# Mutating a helical minibinder against an Actinomycetota protein

Target sequence: MPEFRLGRRIAVDFGVARIGIAISSVDGLICSPLATVVNDAQAFENILRLIAENHAFEVYVGLPLNLQGERTRSTELSIEFAKELASLVSVPIRLIDERMSTRAAQGQLLASGKNTKQSKGIIDAAAASLILESALAFEKATGKTPGHDVTEY

Starting binder sequence: QSYYESYSDEEAARLFIEDLRFFIEPFKRQIEWLKKNDPGITDEDIDEAKKYFYEMLRPKIEAFLNR

This is the structural model for those sequences.
Amino acid sequence: MPEFRLGRRIAVDFGVARIGIAISSVDGLICSPLATVVNDAQAFENILRLIAENHAFEVYVGLPLNLQGERTRSTELSIEFAKELASLVSVPIRLIDERMSTRAAQGQLLASGKNTKQSKGIIDAAAASLILESALAFEKATGKTPGHDVTEY
Amino acid sequence: QSYYESYSDEEAARLFIEDLRFFIEPFKRQIEWLKKNDPGITDEDIDEAKKYFYEMLRPKIEAFLNR
């Protein structure tokens, strides 16, 4: 039976300079930017703190594939980041395909978000929010856990 | 929405306000962080972020209003 799980969720948009973090409401009706983390020596510590302080039960990391679904350098860096994060936390880490139907299905949101994509820092946070919206929409529609376990990469 | 349905009016209002504050405070911190750490950030960027933020809150507000 499809079942939408209650609880806060976090999405992570990895970048070489900055990492965007978004969080959901307990009921999964909304999500919004939580923080932008500088990708420096304290990045993992800061992300671990955000996960713990907000009681997130699952974390989603964006998987930036190209249009053909092929892995790029950005893909490899995001996978490596997700694997290291998974080694540091007890909550599941899931990779979310960023190309996906949720961006297309959220066409009106993409049209309004086109202006937010012009903002460097806000684009990072908006991307994390879109990743999280995609995960929530998938689980709402299917009752299944979003994304793929990091061990599959 | 069923999340609020089992609560009294007072408890539902308190939970709703707590959720709004929960999202508002990190958003304020993120805007502050961006102003400090992204020299390319403009007032237009911040205005667009606020607009997006308000639209993202809308379903939560509607769910509470329709309880």

The target was an unannotated protein from Actinomycetota, or possibly one domain of it, and the binder had 67 residues. The site on the target combined strand residues (Ile23, Ser24 and Cys31 to Thr36), loop residues (including Arg8 and Ser25 to Ile30) and a helical face from Gly121 to Glu133.

Nothing was measured experimentally: all structures and binding effects here are computed predictions. Each design mutated the best binder so far, called the parent sequence.

## The binder's helices and loops

The first design carried K60Y, in helix 2, and was predicted to bind less readily. It exchanged a flexible positive side chain for an aromatic one. Neither it nor the starting binder could be placed reliably on the target, so no contact explained the drop.

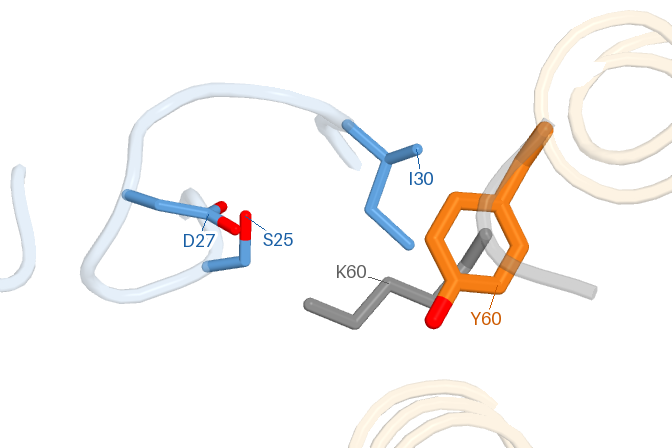
K60Y with target Ser25, Asp27 and Ile30, showing the old side chain in gray, the new one in orange and target residues in blue. In every panel, a dashed line is a polar contact in that particular model; the text goes by what most predictions agree on, which may be fewer bonds.

Compared with the parent sequence, the design with I41M in a loop and Y52F in helix 2 ranked lower for predicted binding. Its placement was also uncertain, and the effects of the more flexible methionine and the missing hydroxyl could not be separated.

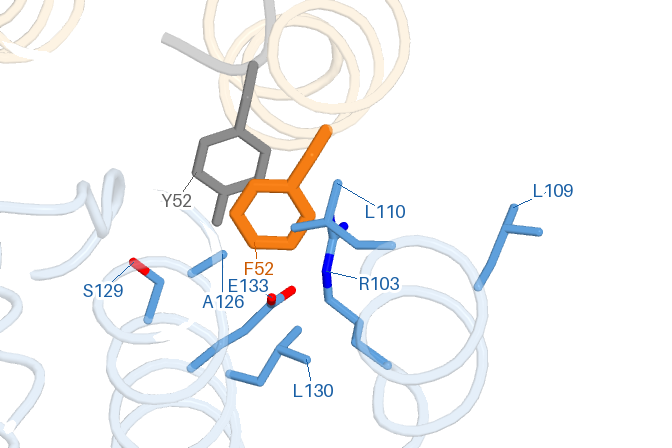
Y52F with target residues including Ala126, Ser129, Leu130 and Glu133.

F22L with Y52R was expected to lower affinity. The pair removed an aromatic ring from each helix and added a positive charge, but there was no dependable complex to show which change mattered.

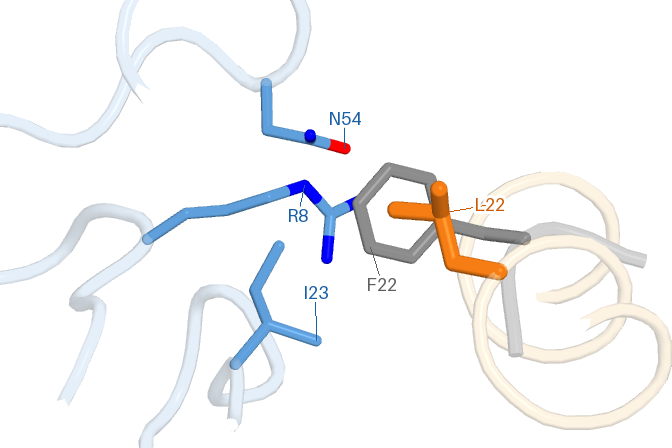
F22L with target Arg8, Ile23 and Asn54.

With I46N, the binder was predicted to engage the target less readily. Asparagine is more polar than isoleucine and generally less suited to a helix, so helix 2 may have suffered, though no reliable contacts were available to check.

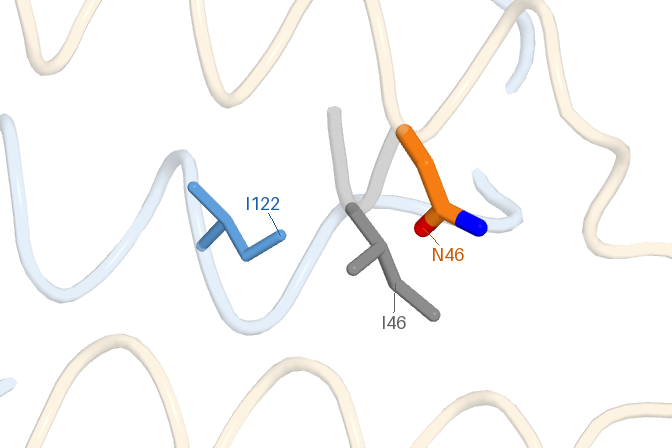
I46N with target Ile122.

The Y3H design ranked below the parent sequence in computed binding. It put a smaller, more polar ring in the N-terminal loop. The binding mode stayed unresolved, as did the reason for the loss.

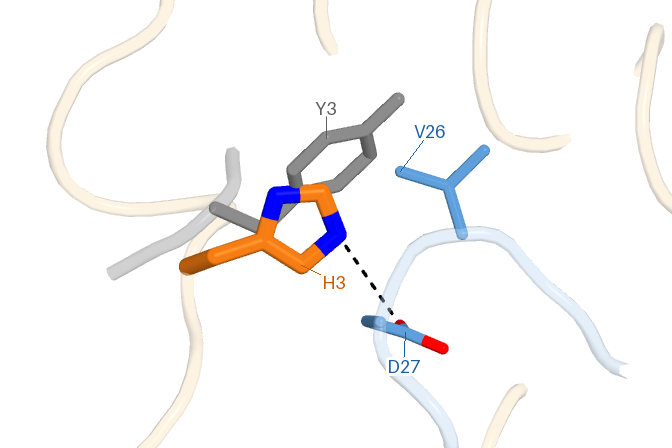
Y3H with target Val26 and Asp27.

L34V was expected to leave affinity about the same. It shortened a hydrophobic side chain in helix 1 without settling the binder's position, and the starting binder remained the parent sequence.

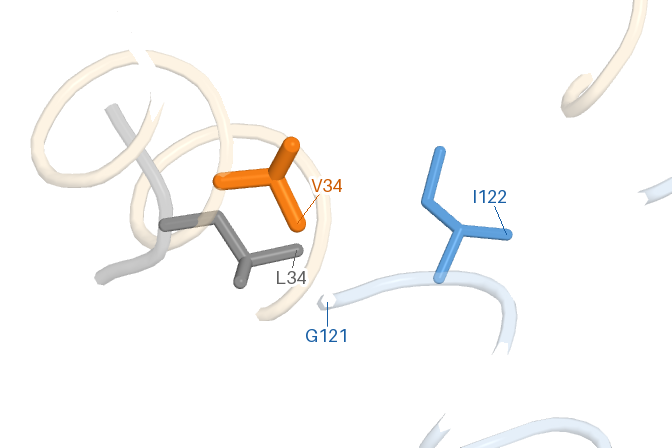
L34V with target Gly121 and Ile122.

## Around the target's Arg8 and Ser25 to Ser32

Given D19E and Q30K, both in helix 1, the binder was predicted to bind more readily, and this became the parent sequence. It now had a well-defined position. Binder Glu19 formed a salt bridge with target Arg8, lay against target Ser25 and Val26, and hydrogen-bonded to the Val26 backbone, despite the nearby negative charge of target Asp27. Binder Lys30 made no consistent contact. Glutamate's longer reach may have helped, but neither mutation was tested alone.

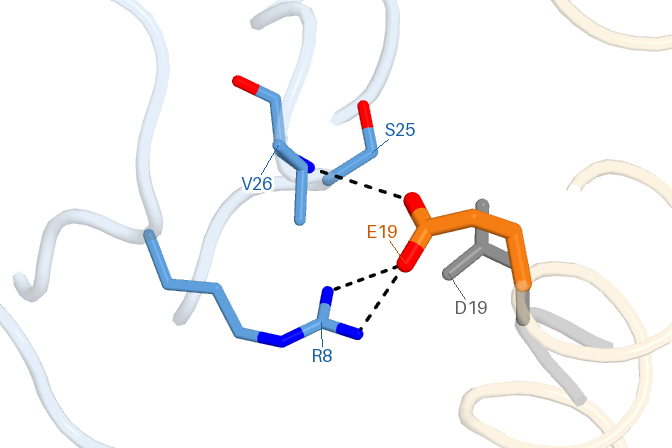
D19E with target Arg8, Ser25 and Val26.

Against this parent sequence, the design combining F23M, E48Q and Y52W ranked far lower for predicted binding. Binder Phe23, in helix 1, had rested on target Ser25, Ile30 and Ser32. In helix 2, binder Glu48 had only grazed target Asn115 and Ser119, and binder Tyr52 had no regular partner. The mutant lost its defined position. Phe23 had the most contact to lose, making it the likeliest cause.

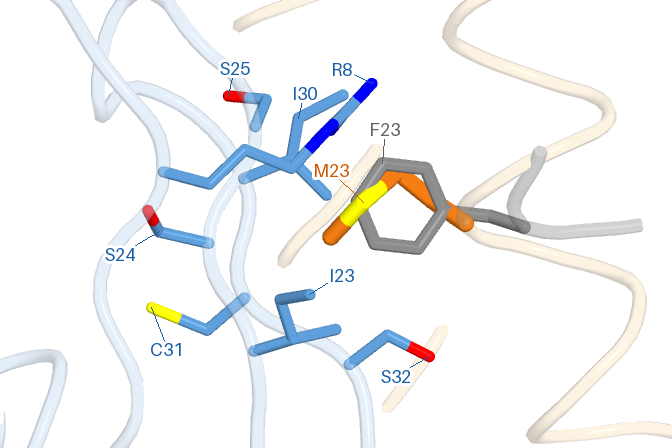
F23M with target residues including Ser25, Ile30 and Ser32.

F22Y in helix 1 with M56Y in helix 2 was expected to reduce affinity. Binder Phe22 had contacted target Arg8 and Ile23; tyrosine kept Arg8, lost Ile23 and hydrogen-bonded to target Asn54. Binder Met56 had covered target Ile30, Cys31 and Ser32; tyrosine instead met target Cys31 and Glu133, hydrogen-bonding to both. Binder Lys60 also lost a salt bridge with target Asp27. The new hydrogen bonds apparently did not repay these losses, perhaps because hydroxyls must shed water to enter an interface.

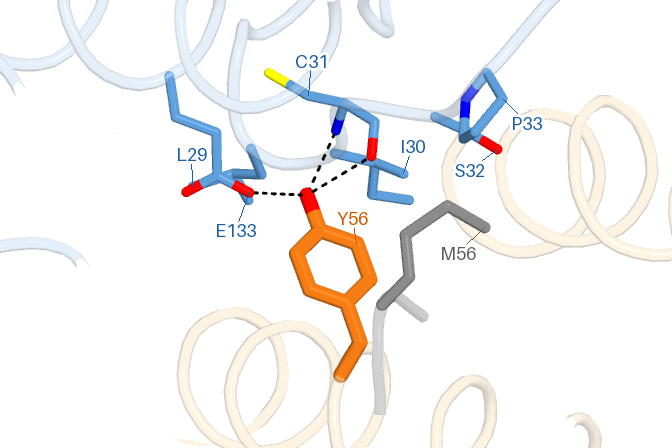
M56Y with target Leu29 through Pro33, and Glu133.

Carrying F23L, D45N and A49L, the binder was predicted to bind far less readily. Its placement became unreliable. Besides losing the Phe23 ring, it neutralized binder Asp45, which had brushed target Gln118, and enlarged binder Ala49, which had sat against target Ile122. Either lost aromatic packing or crowding by Leu49 could have been responsible.

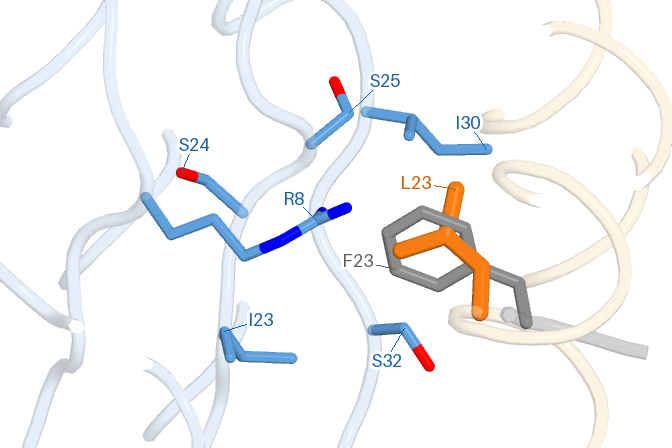
F23L with target residues including Ile23, Ser25, Ile30 and Ser32.

The P59Y design ranked far below the parent sequence in modelled binding. Binder Pro59, in helix 2, had made only glancing contact with target Leu29, yet the mutant could not be placed with confidence. So small a contact did not explain so large a loss.

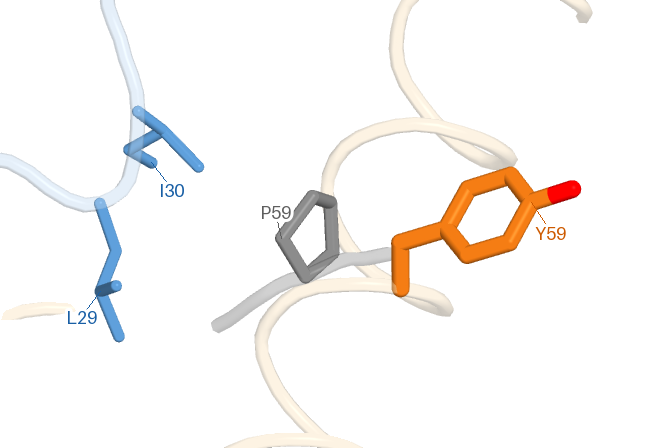
P59Y laid onto the parent sequence's pose, with target Leu29 and Ile30.

## The target's helical face and neighbouring strands

Y52F alone was expected to raise affinity, and it was carried forward. Where binder Tyr52 had lacked a steady partner, Phe52 settled against target Ile123, and binder Lys30 gained a salt bridge with target Asp124. Removing the hydroxyl probably made the ring easier to bury on a nonpolar surface. The same mutation had been in a losing design alongside I41M, before D19E and Q30K, so a losing combination did not rule out its parts.

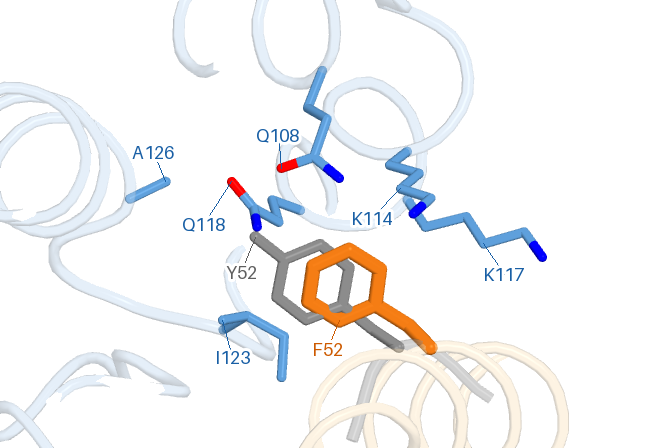
Y52F with target residues including Lys117, Gln118, Ile123 and Ala126.

With F23H, E48L and F52Y, the binder was predicted to bind much less readily. No reliable complex remained. Binder Glu48 had only skimmed target Lys117, whereas binder Phe23 and Phe52 had lain against target Ile30 and Ile123, respectively. Making both rings more polar plausibly spoiled that packing.

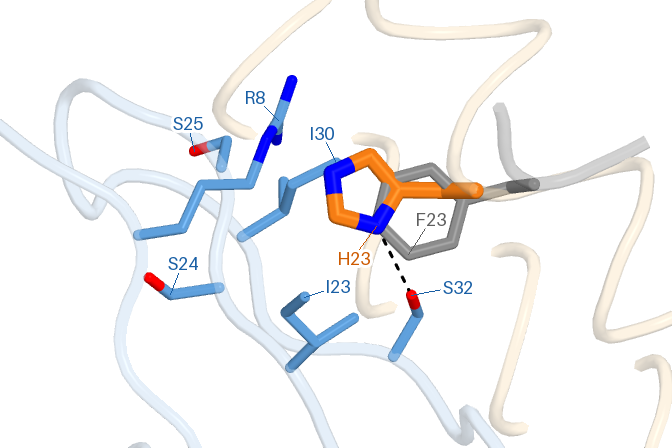
F23H with target residues including Ser25, Ile30 and Ser32.

Set against the parent sequence, the design with E19D and F52K ranked lower for predicted binding. Binder Asp19 kept the same contacts as glutamate, including the salt bridge with target Arg8. Binder Lys52 lost target Ile123 and scarcely reached target Ser119, and the bridge from binder Lys30 to target Asp124 disappeared. This pointed to position 52, without isolating it.

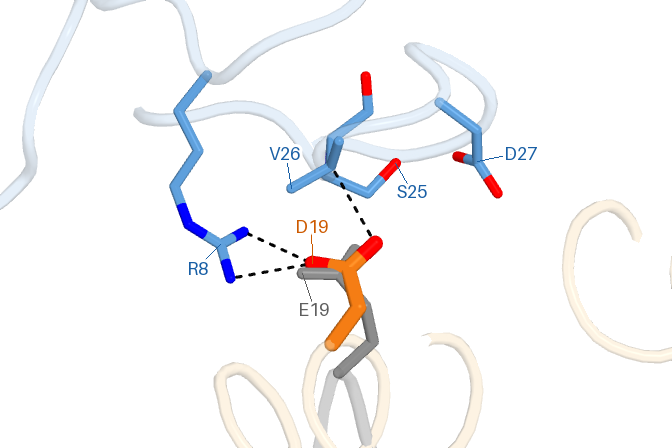
E19D with target Arg8, Ser25, Val26 and Asp27.

F23M on its own was expected to lower affinity sharply. Without the ring that had covered target Ser25, Ile30 and Ser32, the binder had no settled position. This design isolated the importance of binder Phe23. Methionine is also hydrophobic, so the site seemed to need a broad, rigid, nonpolar ring, consistent with the designs containing leucine or histidine there.

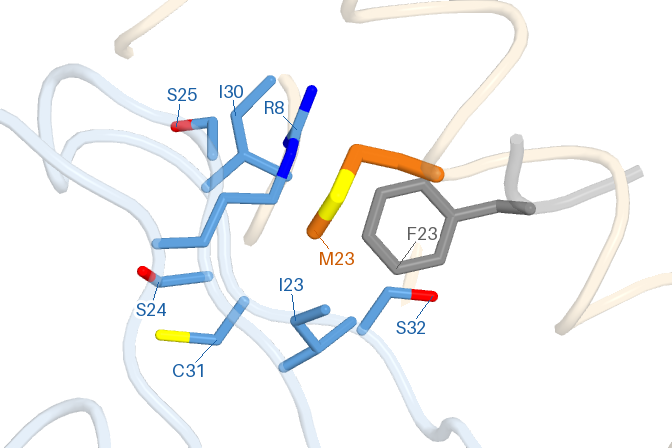
F23M with target residues including Ile23, Ser25, Ile30 and Ser32.

With K30F, P59R and K60G, the binder was predicted to bind far more readily, and all three were kept. Binder position 30 traded its salt bridge with target Asp124 for a ring lying across target Pro33, Leu34, Ala35, Thr36 and Ala125. Binder Pro59 had rested on target Ile30, while Arg59 formed a salt bridge with target Glu133, which the earlier tyrosine could not have made. Binder Gly60 gave up lysine's packing and its bridge to target Asp27, only brushing target Leu29 and Ile30.

The whole binder also shifted. Its Phe16 gained target Ile30, its Phe23 gained target Ile23 and its Tyr4 hydrogen-bonded to target Asp27, while its Phe52 left target Ile123 and its Met56 left target Ser32. Covering a largely nonpolar patch with Phe30 was a plausible source of the gain, but no single mutation could be credited.

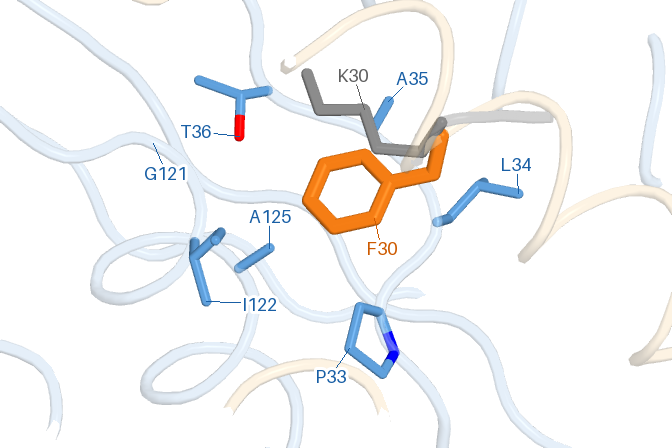
K30F, with the old binder laid onto the new pose, beside target Pro33 through Thr36, Gly121, Ile122 and Ala125.

## The whole interface

That design was the best overall, far ahead of the start in predicted binding and with a confidently modelled interface. Its net mutations were D19E, Q30F, Y52F, P59R and K60G.

Final binder sequence: QSYYESYSDEEAARLFIEELRFFIEPFKRFIEWLKKNDPGITDEDIDEAKKFFYEMLRRGIEAFLNR

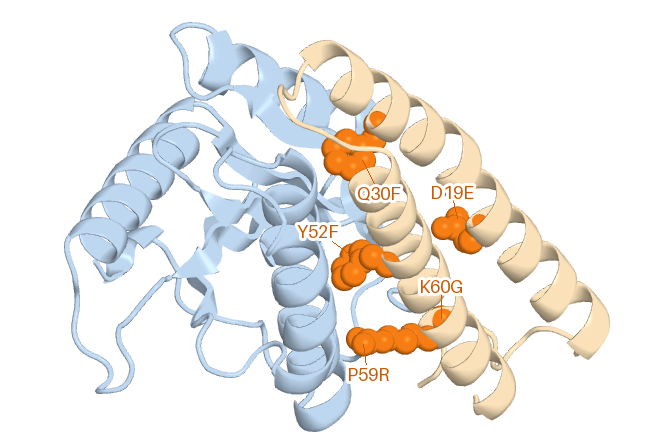
The final complex, with the target in pale blue, the binder in pale orange and side chains that differ from the start as orange spheres.

The predictions favored a nonpolar, aromatic centre. The clearest requirement was binder Phe23, over target Ile23 to Ser25, Ile30 and Ser32. Binder Phe30 covered the strand at target Pro33 to Thr36, and binder Phe52 ended up against target Pro33, Ala126, Ser129 and Leu130. Binder Phe22 and Met56 extended this packing. The favored design also matched the target's charges, with an acid at binder position 19 for target Arg8 and arginine at 59 for target Glu133.

The predictions argued against methionine at binder position 23, tyrosine at 59 and, once the binder had a defined position, tyrosine in place of phenylalanine at 52. Less directly, since these came in combinations, they disfavored leucine or histidine at 23, a positive charge at 52, tyrosines at 22 and 56, and extra bulk at 49.